Antibody mutations against a MazF family transcriptional regulator

Target, a MazF family transcriptional regulator from Pseudonocardiales: MRRGEVWRYRSVIEREGRSPLRLILSADSLIASSSVPTVYGAHFADTDPQSLVAVRVGEFGWANLVEIDRPLRSRLIERVGEATTVEMEQIDNALRATFEL

Starting antibody Fv, numbered sequentially along each chain, with its residues marked HC (heavy) or LC (light) and target residues left unmarked: VH: DVQLQESGPSLVKPSQTLSLTCSVTGDSLTGFYWSWIRKFPGNRLEYMGYVSYSGSTYYNPSLKSRISITRDTSKNQYYLDLNSVTTEDTATYYCANSILSYWGQGTLVTVSA VL: DIVLTQSPATLSVTPGNSVSLSCRASQSIESHLHWYQQKSHESPRLLIKYADSRASGIPSRFRGRGRGTRFRLSINSVETEDFGMYFCQQSYNRPSTFGGGTKLEIK

Co-folded model of the target and the binder:
């Protein structure tokens, strides 16, 4: 698991229309820590939110940087893809905008 | 384990609509993205489009005026309709998950008068 | 559309020897290149995802490498079950596109 990967997430509560995907946002050094059972992940939207803090990631939809959670690693069941370098640059810019960094 | 199976007619006349069904077991249509791919004689593969976990669609621009992908989540089936077919649409049609890690067996559809 | 060019079109090999298949992209696709095997009368089978990551259950004799526009699939010590068609596919831009294939056949 690395920053920028797209993983399939098994939620505790299933909702129709809710994305089963998370974009991994945690730094690789934090992901490598065995003492941390969670990672930061962004939710995906299936339609364009038309937001400065939403970024299209390939065929997976729009990573929505106002919808960040901390999924348990054990609930991230499968790596299904990864963002491109250009997409991660856009994600980084969206994170800076979201958090005013 | 995830399994996909295509079904539908093997022969379609020109100008008609080609219609196929994909039945999915071992996974839910609302849990991922689901695709149609076809292989022409001569081993050329074409990605046709997908339906998302929420029912949104994407179509290859080469097909956008003729293609429709729909689903029935209660049956865990999704469908391909290709309008106004010609003999150039003769191909083996596959359903697959959108990352192409699980494929159906494929069904040959011949378009001829 | 991103064009993928596979070479050679046909590759004849004696079992036990090693081979390398080429895929070139018309523009950079980073590592968003995947490899499939298709034997006669079978569906395509995912071998390698994201240039170098073997799919589940794929033998270690299959190895992918490359980044940008040039990619290779290596098969170390070809076995009789390895003969068939090999396709590359990109997922960098929509629509996803495939290469024209390389036929691996017995010499």
């Amino acid at each position: 698991m690395r920053r920028g990967e797209v993983w399939r997430y098994r939620s505790v509560i299933e909702r129709e229309g809710r994305s089963p995907l998370r974009l991994i946002l945690s730094a690789d050094s934090l992901i490598a820590s065995s003492s941390v059972p969670t990672v930061y992940g962004a939710h995906f939207a299936d339609t364009d939110p038309q937001s400065l803090v939403a970024v299209r990631v390939g065929e997976f939809g729009w990573a929505n940087l106002v919808e960040i959670d901390r999924p348990l690693r054990s609930r991230l069941i499968e790596r299904v893809g990864e963002a491109t370098t250009v997409e991660m640059e856009q994600i980084d810019n969206a994170l800076r905008a979201t958090f005013e960094l | 384990d995830v399994q996909l199976q295509e079904s539908g007619p093997s022969l379609v006349k020109p100008s008609q609509t080609l219609s196929l069904t994909c039945s999915v077991t071992g996974d839910s249509l609302t849990g991922f993205y689901w695709s149609w791919i076809r292989k022409f004689p001569g081993n050329r593969l074409e990605y046709m489009g997908y339906v998302s976990y929420s029912g949104s669609t994407y179509y290859n621009p080469s097909l956008k005026s003729r293609i429709s992908i729909t689903r029935d989540t209660s049956k865990n089936q999704y469908y391909l309709d290709l309008n106004s077919v010609t003999t150039e649409d003769t191909a083996t049609y596959y359903c697959a998950n959108s990352i192409l890690s699980y494929w159906g067996q494929g069904t040959l559809v011949t378009v001829s008068a | 559309d991103i064009v993928l060019t596979q070479s050679p079109a046909t590759l004849s090999v004696t079992p036990g020897n090693s081979v390398s298949l080429s895929c070139r992209a018309s523009q950079s696709i980073e590592s968003h290149l995947h490899w499939y095997q298709q034997k006669s009368h079978e569906s395509p089978r995912l071998l390698i995802k994201y240039a170098d990551s073997r799919a589940s259950g794929i033998p270690s004799r299959f190895r992918g490498r490359g980044r940008g526009t040039r990619f290779r699939l290596s098969i170390n010590s070809v076995e009789t079950e390895d003969f068939g068609m090999y396709f590359c596919q990109q997922s960098y831009n929509r629509p996803s596109t495939f290469g024209g294939g390389t036929k691996l056949e017995i010499k």

All structures and binding outcomes here are computed predictions, not measurements.

1. How does HC Ser54Gly/Ser56Asn, in CDR-H2, compare with the starting design? Result: It ranks better, and both mutations carry forward. Both serines hydrogen-bond to the target's Asp46; HC Gly54 now does so through its backbone and HC Asn56 also keeps a bond. HC Tyr53 gains a bond to the Phe44 backbone, and HC Ile99 reaches Phe60. Glycine may let the loop settle closer, though neither mutation is tested alone.

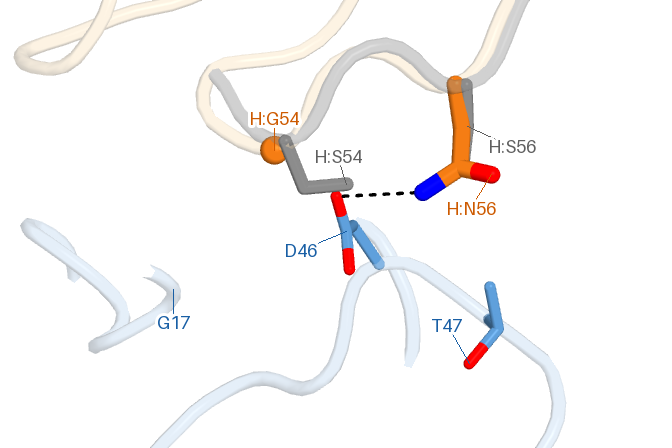
HC Ser54Gly/Ser56Asn near target Asp46 and Thr47, with old side chains gray, new ones orange and target residues blue. These views use one predicted model apiece and draw its polar contacts as dashes; some don't hold up in repeat predictions, and the text doesn't count them.

2. What happens with HC Gly31Met/LC Glu30Gln, in the first CDR of each chain? Result: The candidate is a poorer predicted binder than the best design so far. HC Met31 keeps the backbone bond to Arg8 and adds contact with Pro20. LC Gln30 still bonds to the Thr85 backbone but loses glutamate's side-chain bond and packing there, perhaps because a neutral amide is a weaker acceptor.

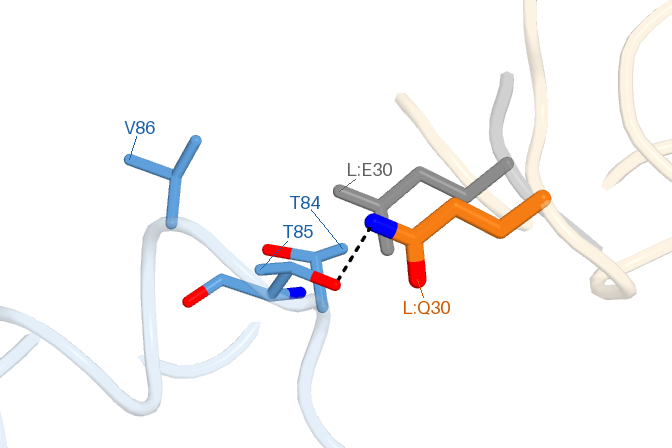
LC Glu30Gln beside target Thr84, Thr85 and Val86.

3. How does HC Tyr53Phe/Ile99Pro, in CDR-H2 and CDR-H3, fare? Result: It ranks worse. HC Phe53 still lies against Arg18, Ser19, Pro20 and Asp46, but tyrosine's bonds to the Phe44 and Asp46 backbones disappear along with the hydroxyl. HC Pro99 keeps Val80 and gives up Phe60. Either loss could outweigh a new contact between HC Tyr33 and Leu21.

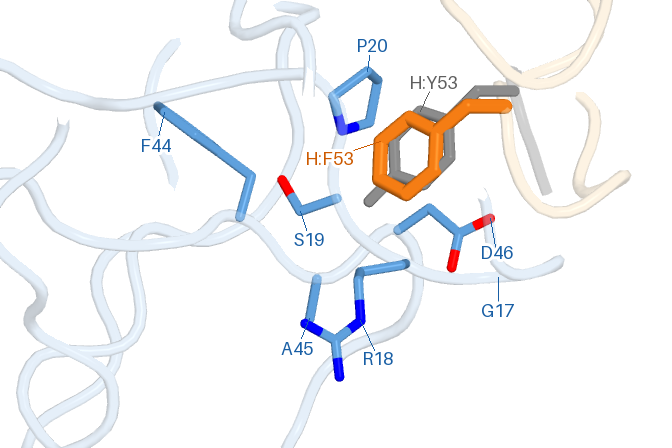
HC Tyr53Phe with target residues Gly17 to Pro20 and Phe44 to Asp46.

4. What do two acids, HC Tyr50Glu/Ile99Asp, do in those same loops? Result: Binding is less likely, by the model. HC Tyr50 bonds to Arg56 and rests against Glu59, whereas glutamate only grazes Glu59. HC Asp99 trades hydrophobic contact with Phe60 and Val80 for a place near Glu78, where the negative charges probably repel.

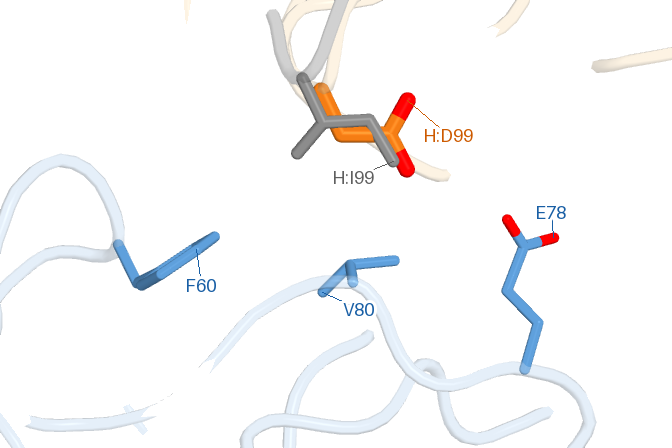
HC Ile99Asp near target Phe60, Glu78 and Val80.

5. Where does HC Tyr33His/LC Arg94Leu, in CDR-H1 and CDR-L3, rank? Result: This pair ranks better and joins the best design so far. HC His33 gives up tyrosine's packing on Phe60 but bonds to the backbones of both Glu59 and Phe60. LC Leu94 keeps contact with Glu59 while removing a positive charge near Arg56, plausibly easing repulsion. HC Tyr50 and HC Asn56 also gain contacts, and the credit cannot be divided.

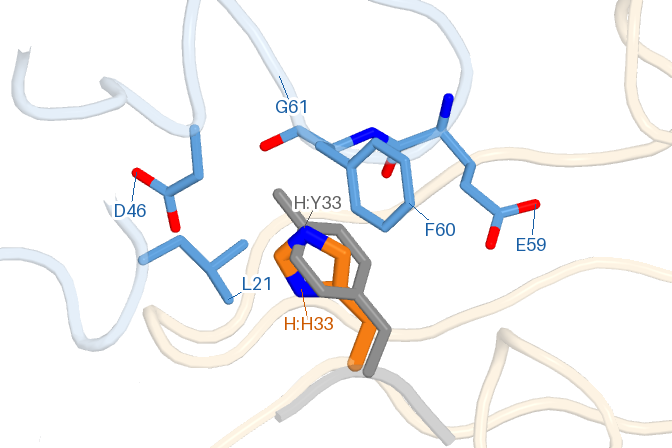
HC Tyr33His near target Leu21, Glu59 and Phe60.

6. What follows from HC Phe32Val/Gly54Asn, in CDR-H1 and CDR-H2? Result: The candidate ranks far worse. The model cannot place the antibody reliably, so the new contacts are unknown. Valine may be too short to span Arg8, Leu21 and Val80 as HC Phe32 does, or asparagine may crowd the spot where HC Gly54 meets Asp46.

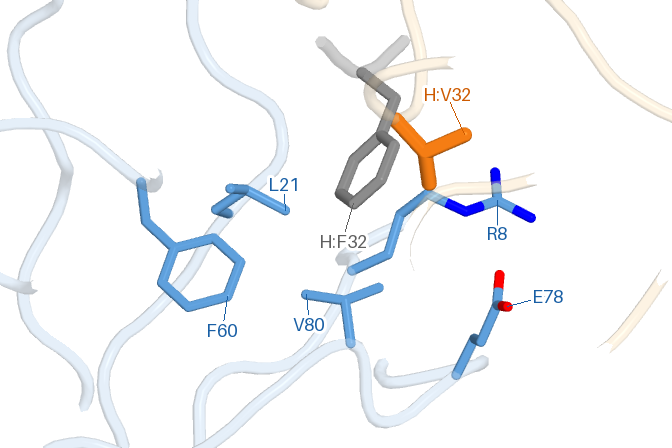
HC Phe32Val with target Arg8, Leu21 and Val80.

7. Is LC Tyr50Arg, in CDR-L2, a better or poorer predicted binder? Result: It is a poorer one. Tyrosine lies against Gly81 and Glu82 on a target strand and bonds to the Glu82 backbone. Arginine loses these contacts and sits against Arg79, where like charges probably add to the cost.

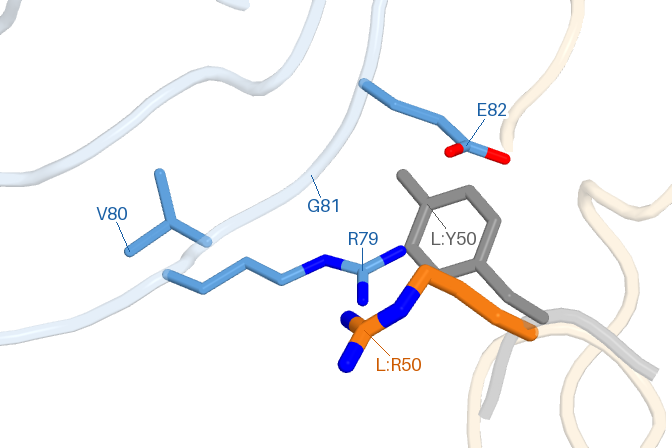
LC Tyr50Arg beside target Arg79 to Glu82.

8. What is the effect of HC Asp27Tyr, in CDR-H1? Result: It ranks worse. Tyrosine touches and hydrogen-bonds to Arg8, but aspartate's salt bridge is gone, and HC Gly31 and HC Phe32 lose their contacts with Arg8 too. The small acid may hold this arginine in place for its neighbors.

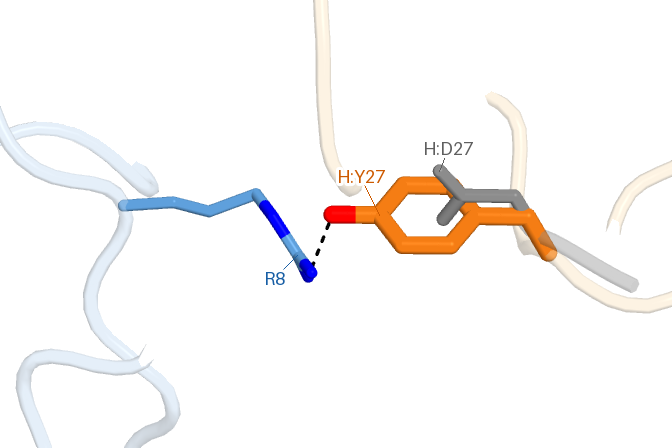
HC Asp27Tyr with target Arg8.

9. How do two serines in CDR-H2, HC Tyr53Ser/Asn56Ser, compare? Result: The candidate is far less likely to bind, by the model. HC Ser53 bonds to Asp46 but loses the ring's contact with Ser19 and Pro20 and the bond to Phe44. HC Ser56 only brushes Asp46 and Thr47, and HC Phe32 leaves Leu21. Short side chains seem to leave this surface underfilled.

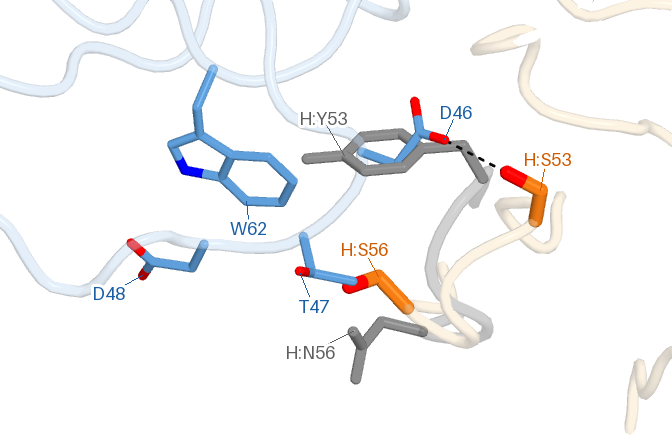
HC Tyr53Ser/Asn56Ser near target Asp46 and Thr47, with the old binder laid onto the new pose.

10. What comes of HC Phe32Tyr/Ile99Leu, in CDR-H1 and CDR-H3? Result: It ranks far worse. HC Tyr32 bonds to Arg8 and Glu78 but leaves Leu21 and Val80, while HC Leu99 keeps Val80 and loses Phe60. Backbone bonds to Glu59 and Phe60, from HC Tyr50 and HC His33, also vanish. This hydrophobic patch appears sensitive even to conservative swaps.

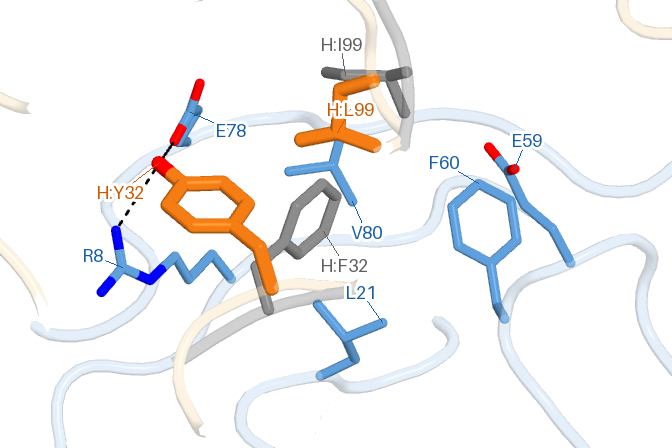
HC Phe32Tyr/Ile99Leu with target Arg8, Leu21, Phe60, Glu78 and Val80.

11. How does the model judge HC Ser52Ala/Tyr53Leu, in CDR-H2? Result: This is a much poorer predicted binder. Without a hydroxyl, HC Ala52 loses the bond to Asp46 and has no stable contact. HC Leu53 only skims Gly17 and Asp46, leaving tyrosine's site on Ser19, Pro20 and Phe44. Despite some new contacts elsewhere, the distant Arg8 salt bridge breaks, suggesting that the whole antibody shifts.

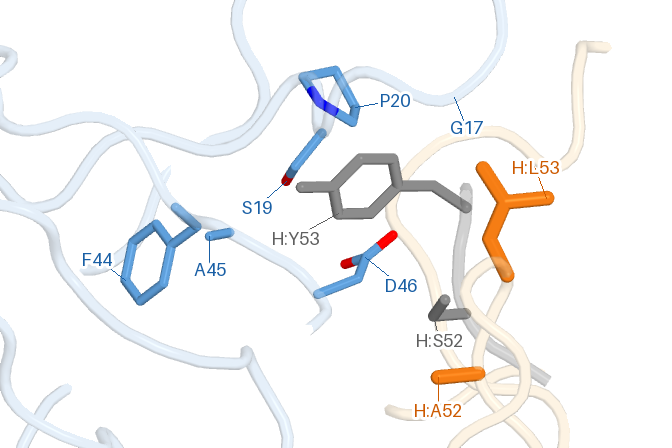
HC Ser52Ala/Tyr53Leu near target Gly17, Pro20, Phe44 and Asp46.

12. What does HC Ser52Thr do in the same loop? Result: It ranks better and is carried forward. Threonine touches and bonds to Asp46 just as serine does, and HC His33 loses its bond to the Phe60 backbone, so the contacts do not explain the gain. The branched side chain may steady the loop while keeping the hydroxyl.

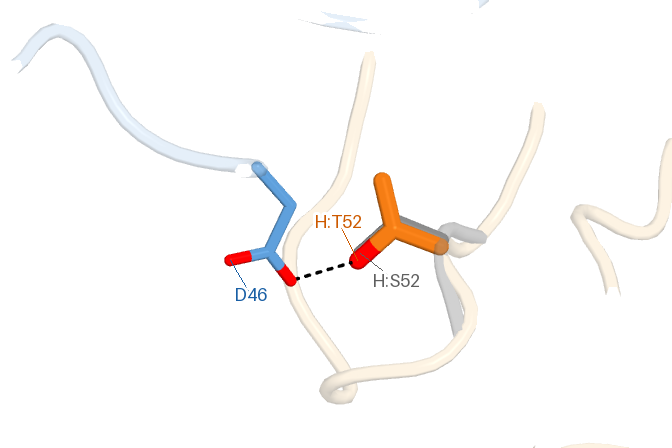
HC Ser52Thr beside target Asp46.

13. How do larger rings, HC Phe32Trp/LC Leu94Phe, fare in CDR-H1 and CDR-L3? Result: Binding becomes far less likely, by the model. HC Trp32 keeps Arg8 and Val80 but exchanges Leu21 for Glu78, and LC Phe94 loses leucine's contact with Glu59. HC Tyr58 gains contacts with Asp46 and Trp62, but HC Tyr50 loses its bonds to Arg56 and Glu59. The added bulk may displace the interface.

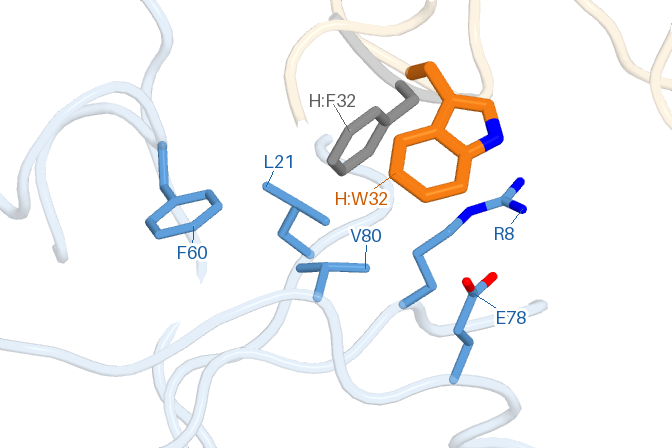
HC Phe32Trp with target Arg8, Leu21, Glu78 and Val80.

14. Where does HC Gly54Asp/LC Ser91Ile, in CDR-H2 and CDR-L3, rank? Result: It ranks far worse. No reliable binding arrangement emerges, so any explanation is tentative. Aspartate would put a negative charge beside Asp46, where glycine makes a backbone bond. Isoleucine adds bulk where LC Ser91 only grazes Glu59, and could also contribute.

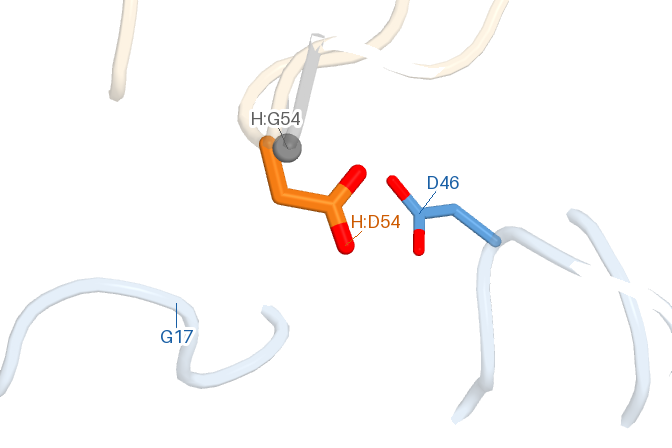
HC Gly54Asp near target Gly17 and Asp46, with the variant laid onto the earlier design's pose.

15. What is the effect of LC His32Lys, in CDR-L1? Result: The candidate is a poorer predicted binder. Lysine keeps histidine's bond to the Glu82 backbone and its contact with Thr84, and also lies against Glu82, though without a salt bridge. Elsewhere LC Leu94 gains Gly58 and HC Tyr53 loses Arg18. These small differences do not clearly explain the drop.

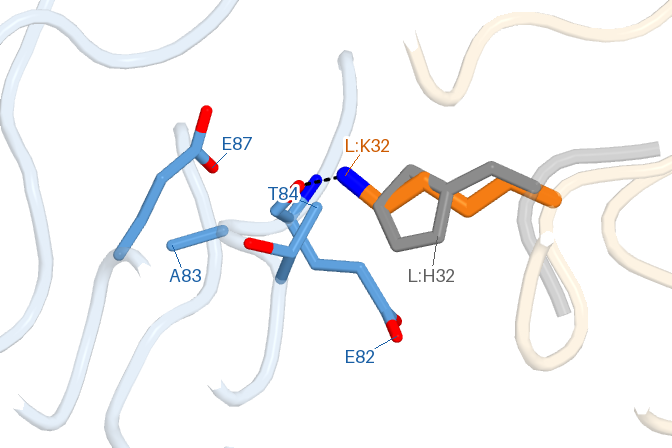
LC His32Lys beside target Glu82, Ala83 and Thr84.

16. How does HC Asp27Glu/Ile99Tyr, in CDR-H1 and CDR-H3, compare? Result: It ranks far worse. HC Glu27 keeps the Arg8 salt bridge, and HC Tyr99 still touches Phe60 and Val80. However, HC Phe32 loses Leu21 and Val80, and HC Tyr50 loses its bond to the Glu59 backbone. The larger ring may crowd HC Phe32 out, although the longer acid could also shift CDR-H1.

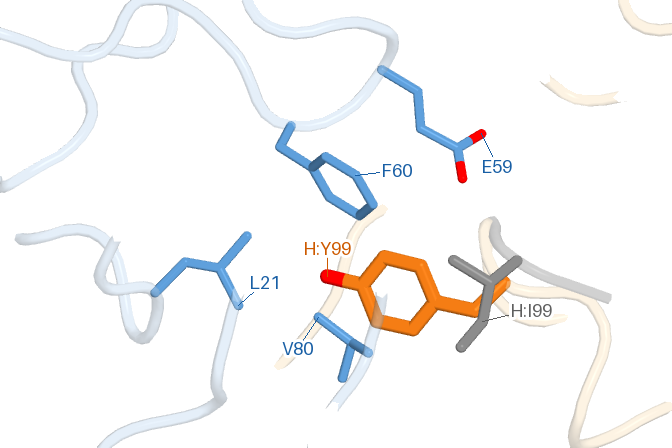
HC Ile99Tyr with target Leu21, Phe60 and Val80.

17. What happens with HC Tyr53Ile, in CDR-H2? Result: The candidate is much less likely to bind, by the model. Isoleucine contacts only Gly17, giving up Arg18, Ser19, Pro20, Asp46 and the bond to the Phe44 backbone. HC Gly31 and HC Phe32 also lose Arg8. This lone mutation suggests that hydrophobicity cannot replace tyrosine's flat ring and hydroxyl.

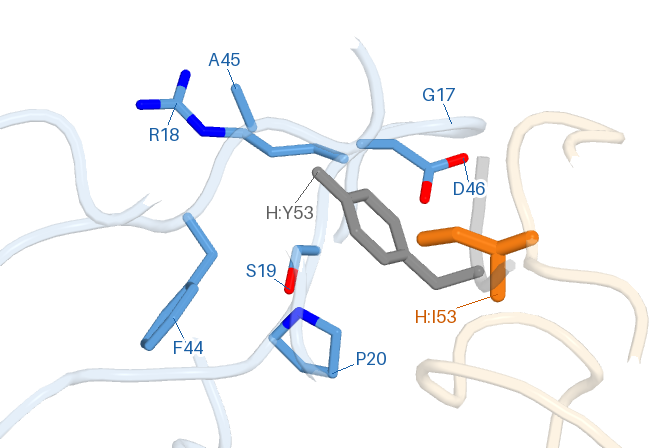
HC Tyr53Ile with target residues Gly17 to Pro20 and Phe44 to Asp46.

The best design overall is candidate 12, carrying HC Tyr33His/Ser52Thr/Ser54Gly/Ser56Asn and LC Arg94Leu. It ranks far better than the start, and its interface is predicted with confidence.

Final sequence: VH: DVQLQESGPSLVKPSQTLSLTCSVTGDSLTGFHWSWIRKFPGNRLEYMGYVTYGGNTYYNPSLKSRISITRDTSKNQYYLDLNSVTTEDTATYYCANSILSYWGQGTLVTVSA VL: DIVLTQSPATLSVTPGNSVSLSCRASQSIESHLHWYQQKSHESPRLLIKYADSRASGIPSRFRGRGRGTRFRLSINSVETEDFGMYFCQQSYNLPSTFGGGTKLEIK

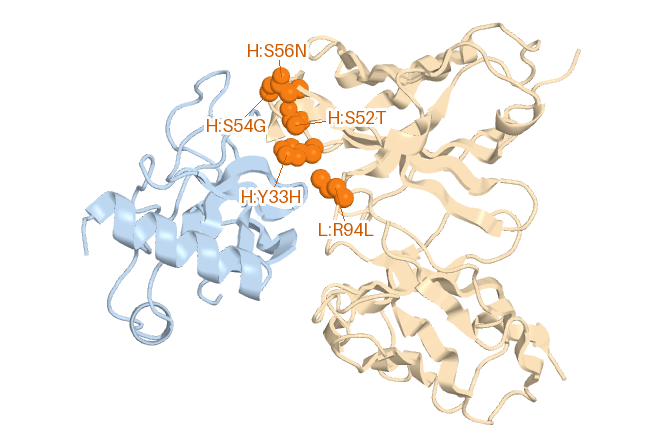
The final complex, with the target pale blue, the binder pale orange and side chains that differ from the start as orange spheres.

The predictions favor a binder that surrounds the target's Asp46 with neutral hydrogen-bonding groups from HC Thr52, HC Gly54 and HC Asn56, while HC Tyr53 covers Arg18 to Pro20 and bonds to the Phe44 backbone. They favor an acid, HC Asp27, at Arg8, and closely fitted hydrophobic side chains, HC Phe32 and HC Ile99, over Leu21, Phe60 and Val80. Around Glu59 they prefer backbone bonds from HC His33 and HC Tyr50, with an uncharged LC Leu94. LC Tyr50 and LC His32 supply rings that bond to the Glu82 backbone, and LC Glu30 accepts hydrogen bonds from Thr85.

The predictions disfavor positive charge near Arg56 or Arg79, negative charge near Asp46 or Glu78, and replacing HC Tyr53, Phe32, Gly54 or Ile99, although the evidence on the last three comes only from paired mutations. A new hydrogen bond does not appear to repay lost packing or a broken salt bridge.